# A minibinder against a VOC family protein

The target was a VOC family protein from Alphaproteobacteria.

Target sequence: MALFDVPMNPSSPFADLRGDHSGVRVPDLDAAVEWYTKTLDFRLTATTEAVGLDWVFLSPPNDDSVSIELAAGPGATDRLGGGDLEGSLKVHGWHHFCWRVVNIEATLAELKRRGVKIVAGPLEYAPIKRRGALFADPWGNLFEIIQDV

Starting binder sequence: SKEEARRSLDLIGYLFKNQPPSAAPAIASLMIRFLRKYMPDKKLSDKFAKKFGKIKEEGNKPGLSEREKRRIKRKGRRLYRRAGRKIYREYLKQ

Predicted complex (target, then binder):
Amino acid sequence: MALFDVPMNPSSPFADLRGDHSGVRVPDLDAAVEWYTKTLDFRLTATTEAVGLDWVFLSPPNDDSVSIELAAGPGATDRLGGGDLEGSLKVHGWHHFCWRVVNIEATLAELKRRGVKIVAGPLEYAPIKRRGALFADPWGNLFEIIQDV
Amino acid sequence: SKEEARRSLDLIGYLFKNQPPSAAPAIASLMIRFLRKYMPDKKLSDKFAKKFGKIKEEGNKPGLSEREKRRIKRKGRRLYRRAGRKIYREYLKQ
Repeated sequence: MALFDVPMNPSSPFADLRGDHSGVRVPDLDAAVEWYTKTLDFRLTATTEAVGLDWVFLSPPNDDSVSIELAAGPGATDRLGGGDLEGSLKVHGWHHFCWRVVNIEATLAELKRRGVKIVAGPLEYAPIKRRGALFADPWGNLFEIIQDV
Repeated sequence: SKEEARRSLDLIGYLFKNQPPSAAPAIASLMIRFLRKYMPDKKLSDKFAKKFGKIKEEGNKPGLSEREKRRIKRKGRRLYRRAGRKIYREYLKQ
């Protein structure tokens, strides 16, 4: 697959970059912490206060290398285009964050059982040898799950 | 509102019960946030915030064993139940 055959560049001054987390502005910290911990079984890993906001880090049940960072407090408004595929593609900016899974059908079945909105898929992305699906949190933030095939 | 406070306090209890022991410092921080945001009795609020601050400090020490983390979680949960009874009686029951 051409996407994954491109050589790494260990001599770059950025060669030590690794993925760590993605930030999400939420209107209600308690509601968001509740949803991610109860619905996705995420783990609360850290909290802090900075720039007049509350920040909470949540990691997947079995992965310490990645987090979603929730930020809550005054001064924000809802953005357009969240919550469904068609509307979301009409707005520039971060579109989604992606989680890798072993069995996308099983993960989708559990998400559905827990009442999670499935926005798209599963779909085959043959050129990159992956299957993917999209779901939304209650505030319209989009997440992808992807399975290597 | 008192309904918001009740839901927030219940969430903290749920987290102490169901989150792994390593989460105890972060849960303690959420409890301190709760006390600052919702508790009108500043003396009671500061008293419990100091106690949860100790849970936070203990749980953030480097090199804790899993047994030590479990002990800290149990301390935090017992403190949560004691604080919760007093808060409910003095604020949320009204």

All structures and effects on binding described here were computed, and however reasonable they appear, none was measured.

## Helices 2 and 4 of the binder

The first round made the replacement S29Y in helix 2 of the binder, and the result was superior to the starting design by the score. The serine had formed a hydrogen bond with target Thr47 and reached nothing else. The tyrosine lay against target Thr47, Thr48, Glu49 and Asp54, with hydrogen bonds to the backbone of Thr48 and to Asp54. A broad ring ending in a hydroxyl probably suited this polar strand surface because it could cover it while still supplying a hydrogen-bonding partner.

Elsewhere, binder Leu15 gained a contact with target Leu44, while binder Leu11, Ala26 and Leu30 lost their packing against target Val33, Ala46 and Thr47, respectively. The S29Y design became the baseline, the best design so far and the parent of the next variant.

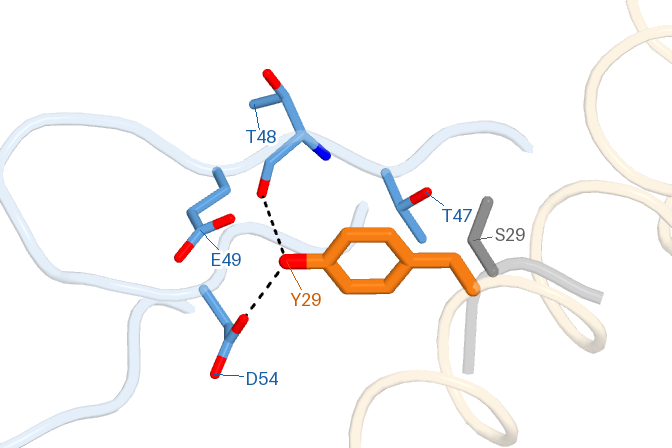
The S29Y replacement beside target Thr47, Thr48, Glu49 and Asp54, with the old side chain in gray, the new one in orange and target residues in blue. In every panel, a dashed line is a polar contact in that particular model; some don't hold up in repeat predictions, and the text doesn't count them.

Round 2 introduced K75R in helix 4, which left the score essentially level with the baseline. Neither lysine nor arginine made a lasting contact with the target, so exchanging one positive side chain for another had little evident bearing on the interface. Binder Ala23 picked up a contact with target Leu44, without apparent benefit. The replacement was not retained.

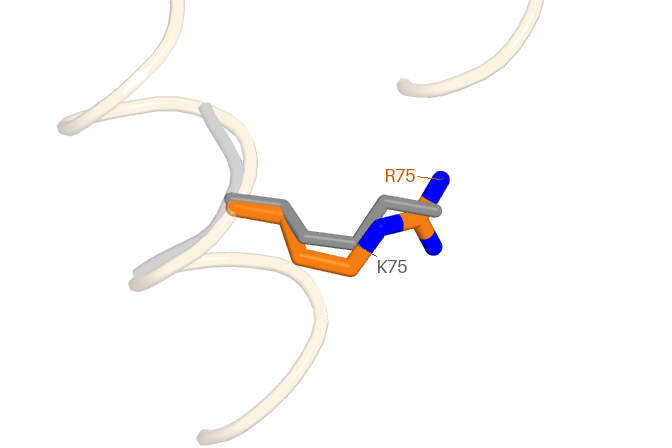
The K75R replacement, with no target residue near enough to be drawn.

With I27L in helix 2, round 3 gave a design inferior by the score. Isoleucine and leucine both only grazed target Leu44, and the contacts offered no explanation for the decline. The two side chains differ in where they branch, which might have mattered to packing within the binder. Ile27 was kept.

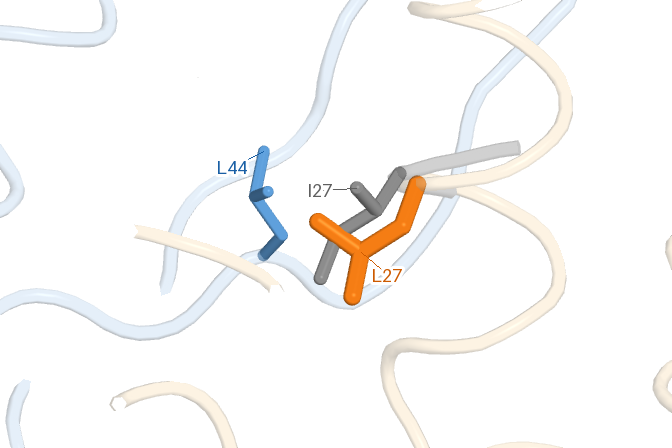
The I27L replacement and target Leu44.

In round 4, the neighboring replacement A26S proved superior by the score. The alanine had rested against target Leu44, whereas the serine rested against Thr47. Serine adds a hydroxyl with little extra bulk and may have fitted comfortably beside a polar threonine. No new hydrogen bond appeared, however, so the source of the gain remained uncertain. A26S joined S29Y in the baseline.

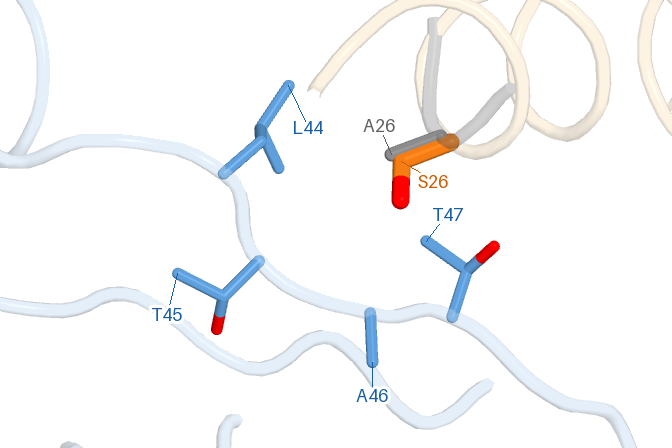
The A26S replacement beside target Leu44, Thr45, Ala46 and Thr47.

Round 5 placed A23V near the start of helix 2, and by the score the variant was greatly inferior. The alanine had only brushed target Leu44. The valine packed against it, and binder Ser26 and Leu11 gained contacts with target Leu44 and Val33, respectively. At the same time, binder Leu15 lost its contact with target Leu44, binder Gln19 lost its hydrogen bond to the backbone of target Phe42, and binder Pro20 came away from target Arg43.

The branched side chain plausibly took up room that the adjoining loop needed to settle against the target. An added hydrophobic contact was evidently poor compensation for disturbing several neighbors, and the baseline was unchanged.

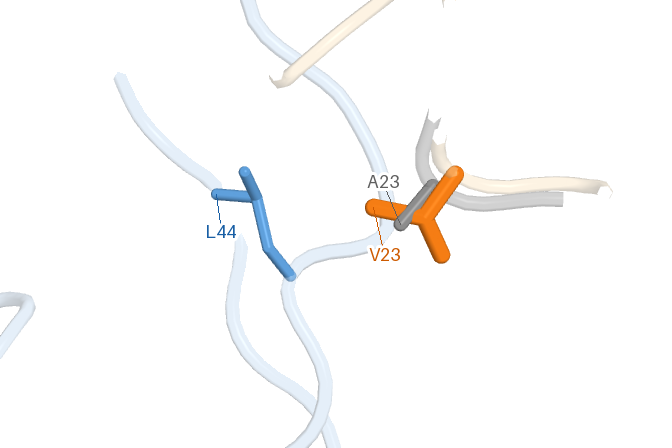
The A23V replacement and target Leu44.

## Helix 1, the connecting loop and helix 2

The combination L11A/S26T/L30M, examined in round 6, was far inferior to the baseline by the score. Beforehand, Leu11 in binder helix 1 had packed against target Asp30 and Glu34. In binder helix 2, Ser26 had lain against target Thr47, while Leu30 had lightly touched target Leu29, Val33, Leu44 and Val56.

The variant could not be placed on the target with confidence, so its new contacts were unknown. Shortening position 11 may have removed useful packing, and the branched threonine or longer methionine may have fitted poorly, but their effects could not be separated. All three were discarded.

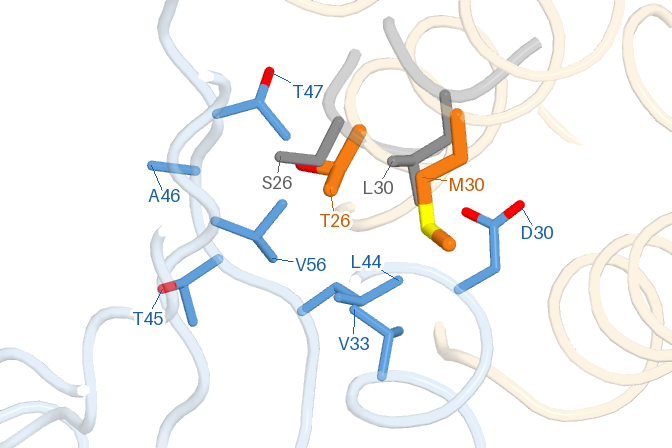
The S26T and L30M replacements with target Asp30, Val33, Leu44 to Thr47 and Val56.

Round 7 combined E4K/I12Y/A23S and yielded a design superior by the score. In binder helix 1, neither Glu4 nor Ile12 had kept a steady contact with the target. Lys4 formed a salt bridge with target Asp28, and Tyr12 both packed against target Asp30 and hydrogen-bonded to it. A positive charge and a hydroxyl donor were chemically reasonable partners for these two acidic residues.

In helix 2, Ser23 replaced the alanine's glancing contact with packing against target Leu44 and a hydrogen bond to its backbone. Unlike the valine tried earlier, serine was small and could engage the polar main chain, which may explain why it was accommodated. Binder Ser26 also shifted from target Thr47 to Leu44. Each replacement added an interaction, and none could be credited individually. All three entered the baseline.

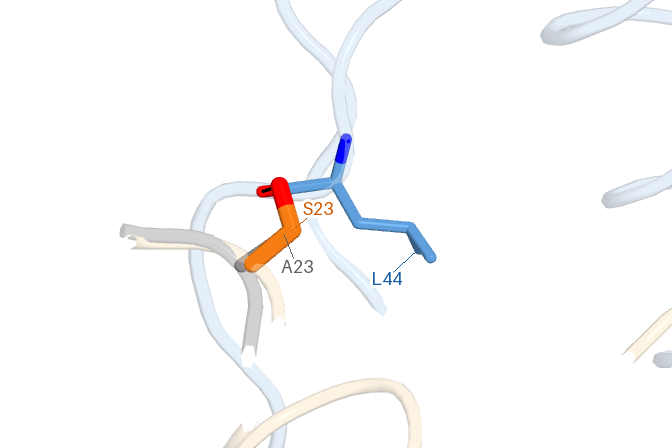
The A23S replacement and target Leu44.

Y12R/Q19N/R33N followed in round 8 and was markedly inferior by the score. In the baseline, binder Tyr12 engaged target Asp30, and Gln19 in the binder's loop hydrogen-bonded to the backbone of target Phe42 and Leu44. Arg33 in binder helix 2 packed against target Leu29 and formed salt bridges with Asp30 and Asp54.

No reliable binding pose emerged for the variant. Asparagine has the amide of glutamine on a shorter arm and might have fallen short at position 19, while at position 33 it could supply neither the charge nor the reach of arginine. The responsible change was not isolated, and the baseline stood.

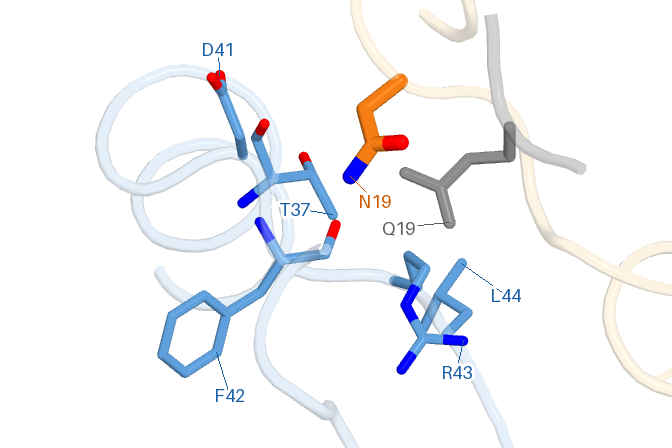
The Q19N replacement, with the variant overlaid on the earlier design's pose, near target Thr37, Asp41, Phe42, Arg43 and Leu44.

Round 9 returned to binder position 29 with Y29L, for which the score showed a greatly inferior design. Leucine preserved only the packing against target Thr47. The tyrosine's contacts with Thr48, Glu49 and Asp54 disappeared, including both hydrogen bonds. Together with the original serine, this suggested that neither a short hydroxyl side chain nor hydrophobic bulk alone could match a residue that combined reach, a flat face and a polar tip. Tyr29 stayed.

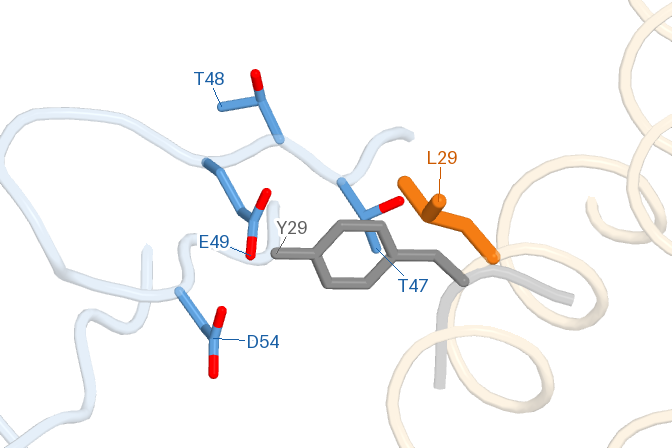
The Y29L replacement beside target Thr47, Thr48, Glu49 and Asp54.

The replacements in round 10 were Y12K/Q19M/R33Y, and the score rated them far inferior to the baseline. The predicted placement was too uncertain to assign new contacts. Methionine could not have reproduced the hydrogen bonds from binder Gln19 to the target backbone, nor tyrosine the salt bridges from binder Arg33 to target Asp30 and Asp54. Lysine at position 12 offered a charge to Asp30 but gave up the ring that had packed there. Any of these changes could have contributed, and none was adopted.

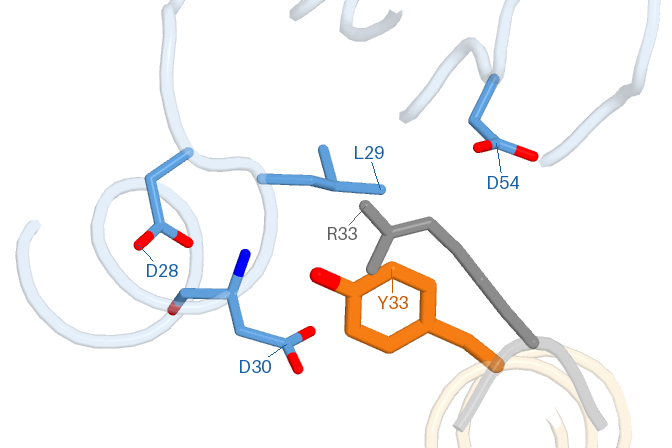
The R33Y replacement, with the variant superimposed on the earlier design's pose, near target Asp28, Leu29, Asp30 and Asp54.

Round 11 changed the binder's loop alone, through Q19S, and the outcome was inferior by the score. The glutamine's hydrogen bonds to the backbone of target Phe42 and Leu44 gave way to a serine with no persistent target contact. Binder Leu15 also lost its packing against target Leu44. Serine was polar but apparently too short to span the gap, whereas glutamine carried an amide, able to donate and accept hydrogen bonds, as far as the target's main chain. Gln19 was retained.

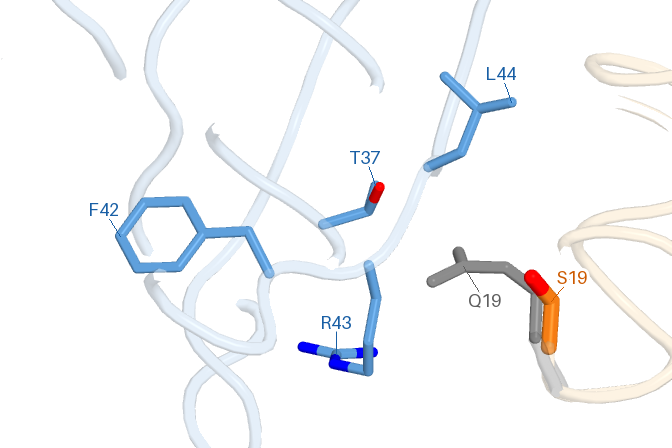
The Q19S replacement with target Thr37, Phe42, Arg43 and Leu44.

In round 12, L11F/Y14L/S26R came out heavily inferior by the score. Binder Leu11 had packed against target Asp30 and Glu34, binder Tyr14 against target Lys38, and binder Ser26 against target Leu44. The variant had no dependable pose from which to read their successors' contacts. Phenylalanine and arginine might have crowded sites that had held smaller residues, and leucine removed the ring beside Lys38, but these explanations remained conjectural. The set was rejected.

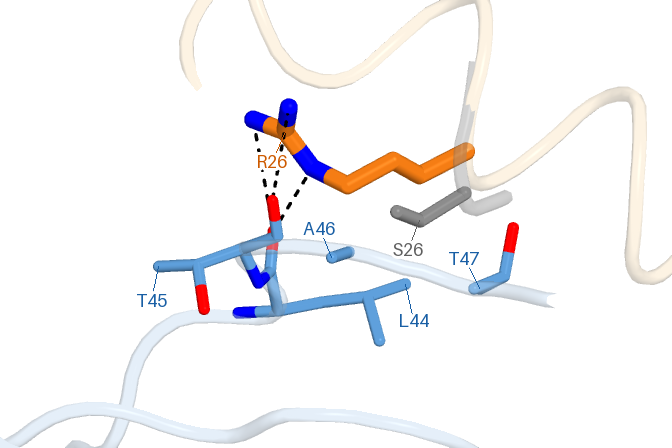
The S26R replacement beside target Leu44, Thr45, Ala46 and Thr47.

For L11M/L15N/Q19K, the subject of round 13, the score was far inferior to that of the baseline. The original residues formed a run of contacts: binder Leu11 with target Asp30 and Glu34, Leu15 with target Thr37 and Leu44, and Gln19 with the backbone of target Phe42 and Leu44. The arrangement of the new complex was unresolved. Asparagine put a polar group in place of a hydrophobic contact, and lysine could not accept a hydrogen bond as glutamine could. Their effects could not be distinguished from that of the methionine, and the baseline was kept.

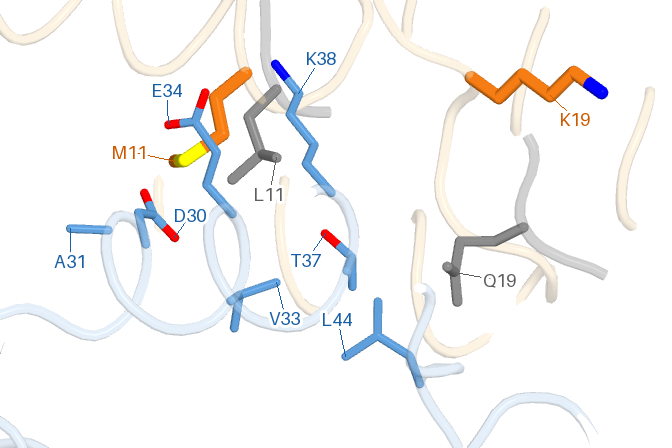
The L11M and Q19K replacements, with the variant laid over the earlier design's pose, near target Asp30, Val33, Glu34, Thr37, Lys38 and Leu44.

## Contacts with target Leu44, Lys38 and Glu34

Round 14 tested S26V in binder helix 2, and the design was comparable to the baseline by the score. Valine kept the serine's contact with target Leu44 and added one with Ala46, while binder Gln19 gained packing against target Leu44. Binder Tyr29, however, lost both its packing and its backbone hydrogen bond with target Thr48. The gains and losses may have canceled, and a hydroxyl was evidently not essential at position 26 in this setting. Ser26 remained.

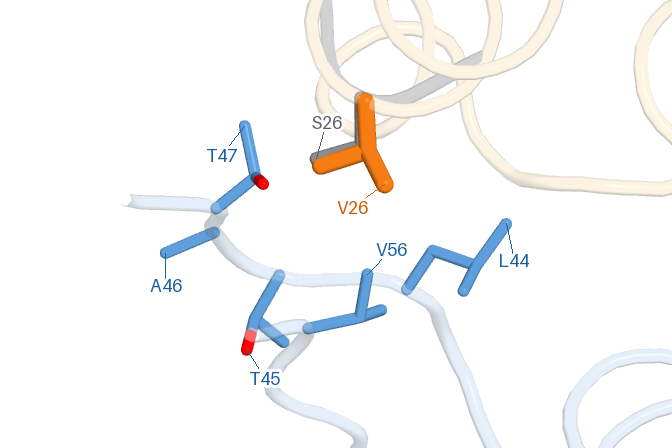
The S26V replacement with target Leu44 to Thr47 and Val56.

Y14F in binder helix 1 made no appreciable difference to the score in round 15. Phenylalanine packed against target Lys38 just as tyrosine had. The shared ring, which can lie along the hydrocarbon part of a lysine, therefore seemed sufficient without the hydroxyl. The baseline kept Tyr14.

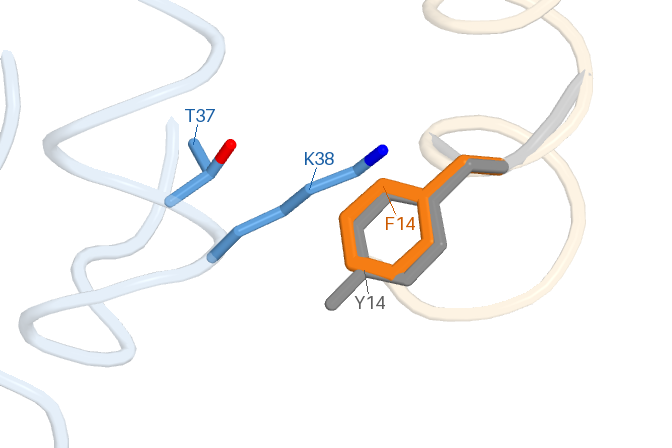
The Y14F replacement beside target Thr37 and Lys38.

Round 16 introduced L11K in the same helix and produced a variant far inferior by the score. The leucine had packed against target Asp30 and Glu34. The lysine retained only the Glu34 contact and formed a salt bridge there, while binder Arg7 lost its own salt bridge to that residue. The new charge thus appeared to displace an existing partner while sacrificing packing, although it faced an acidic surface. Leu11 was kept.

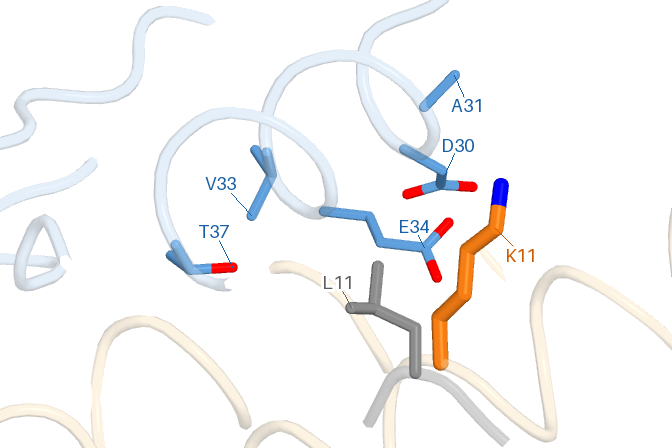
The L11K replacement with target Asp30, Ala31, Val33, Glu34 and Thr37.

## The complete interface

The best design overall was the baseline established in round 7, which carried E4K/I12Y/A23S/A26S/S29Y. It was far superior to the starting design by the score, and its interface was predicted with confidence.

Final binder sequence: SKEKARRSLDLYGYLFKNQPPSSAPSIAYLMIRFLRKYMPDKKLSDKFAKKFGKIKEEGNKPGLSEREKRRIKRKGRRLYRRAGRKIYREYLKQ

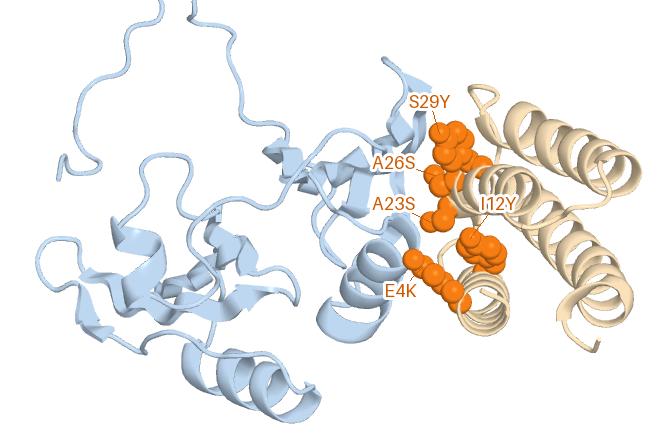
The final complex, with the target in pale blue, the binder in pale orange and side chains that differ from the starting design as orange spheres.

On the target's strands, the predictions favored a tyrosine at binder position 29, covering Thr47 to Glu49 and hydrogen-bonding to Thr48 and Asp54. They also favored binder Gln19, long enough to bond to the backbone of target Phe42 and Leu44, with Pro20 beside it against target Arg43. Around target Leu44, the preferred design had compact residues: serine at binder position 23 and serine at 26, where valine did about as well.

Along the target's helical surface, the predictions favored binder Leu11 against Asp30 and Glu34, and accepted either tyrosine or phenylalanine at position 14 against Lys38. Binder Leu15 linked target Thr37 and Leu44. The target's acidic residues were met by binder Lys4 at Asp28, Arg7 at Glu34, Ser8 and Tyr12 at Asp30, and Arg33 at Asp30 and Asp54, although the separate worth of these contacts was not established.

The predictions disfavored lysine at binder position 11, serine at 19, valine at 23, and leucine at 27 or 29. Every combination that altered Leu11 or Gln19 also fared very poorly. Overall, they favored preserving the existing packing and adding polar groups that could reach a target partner without displacing a neighbor.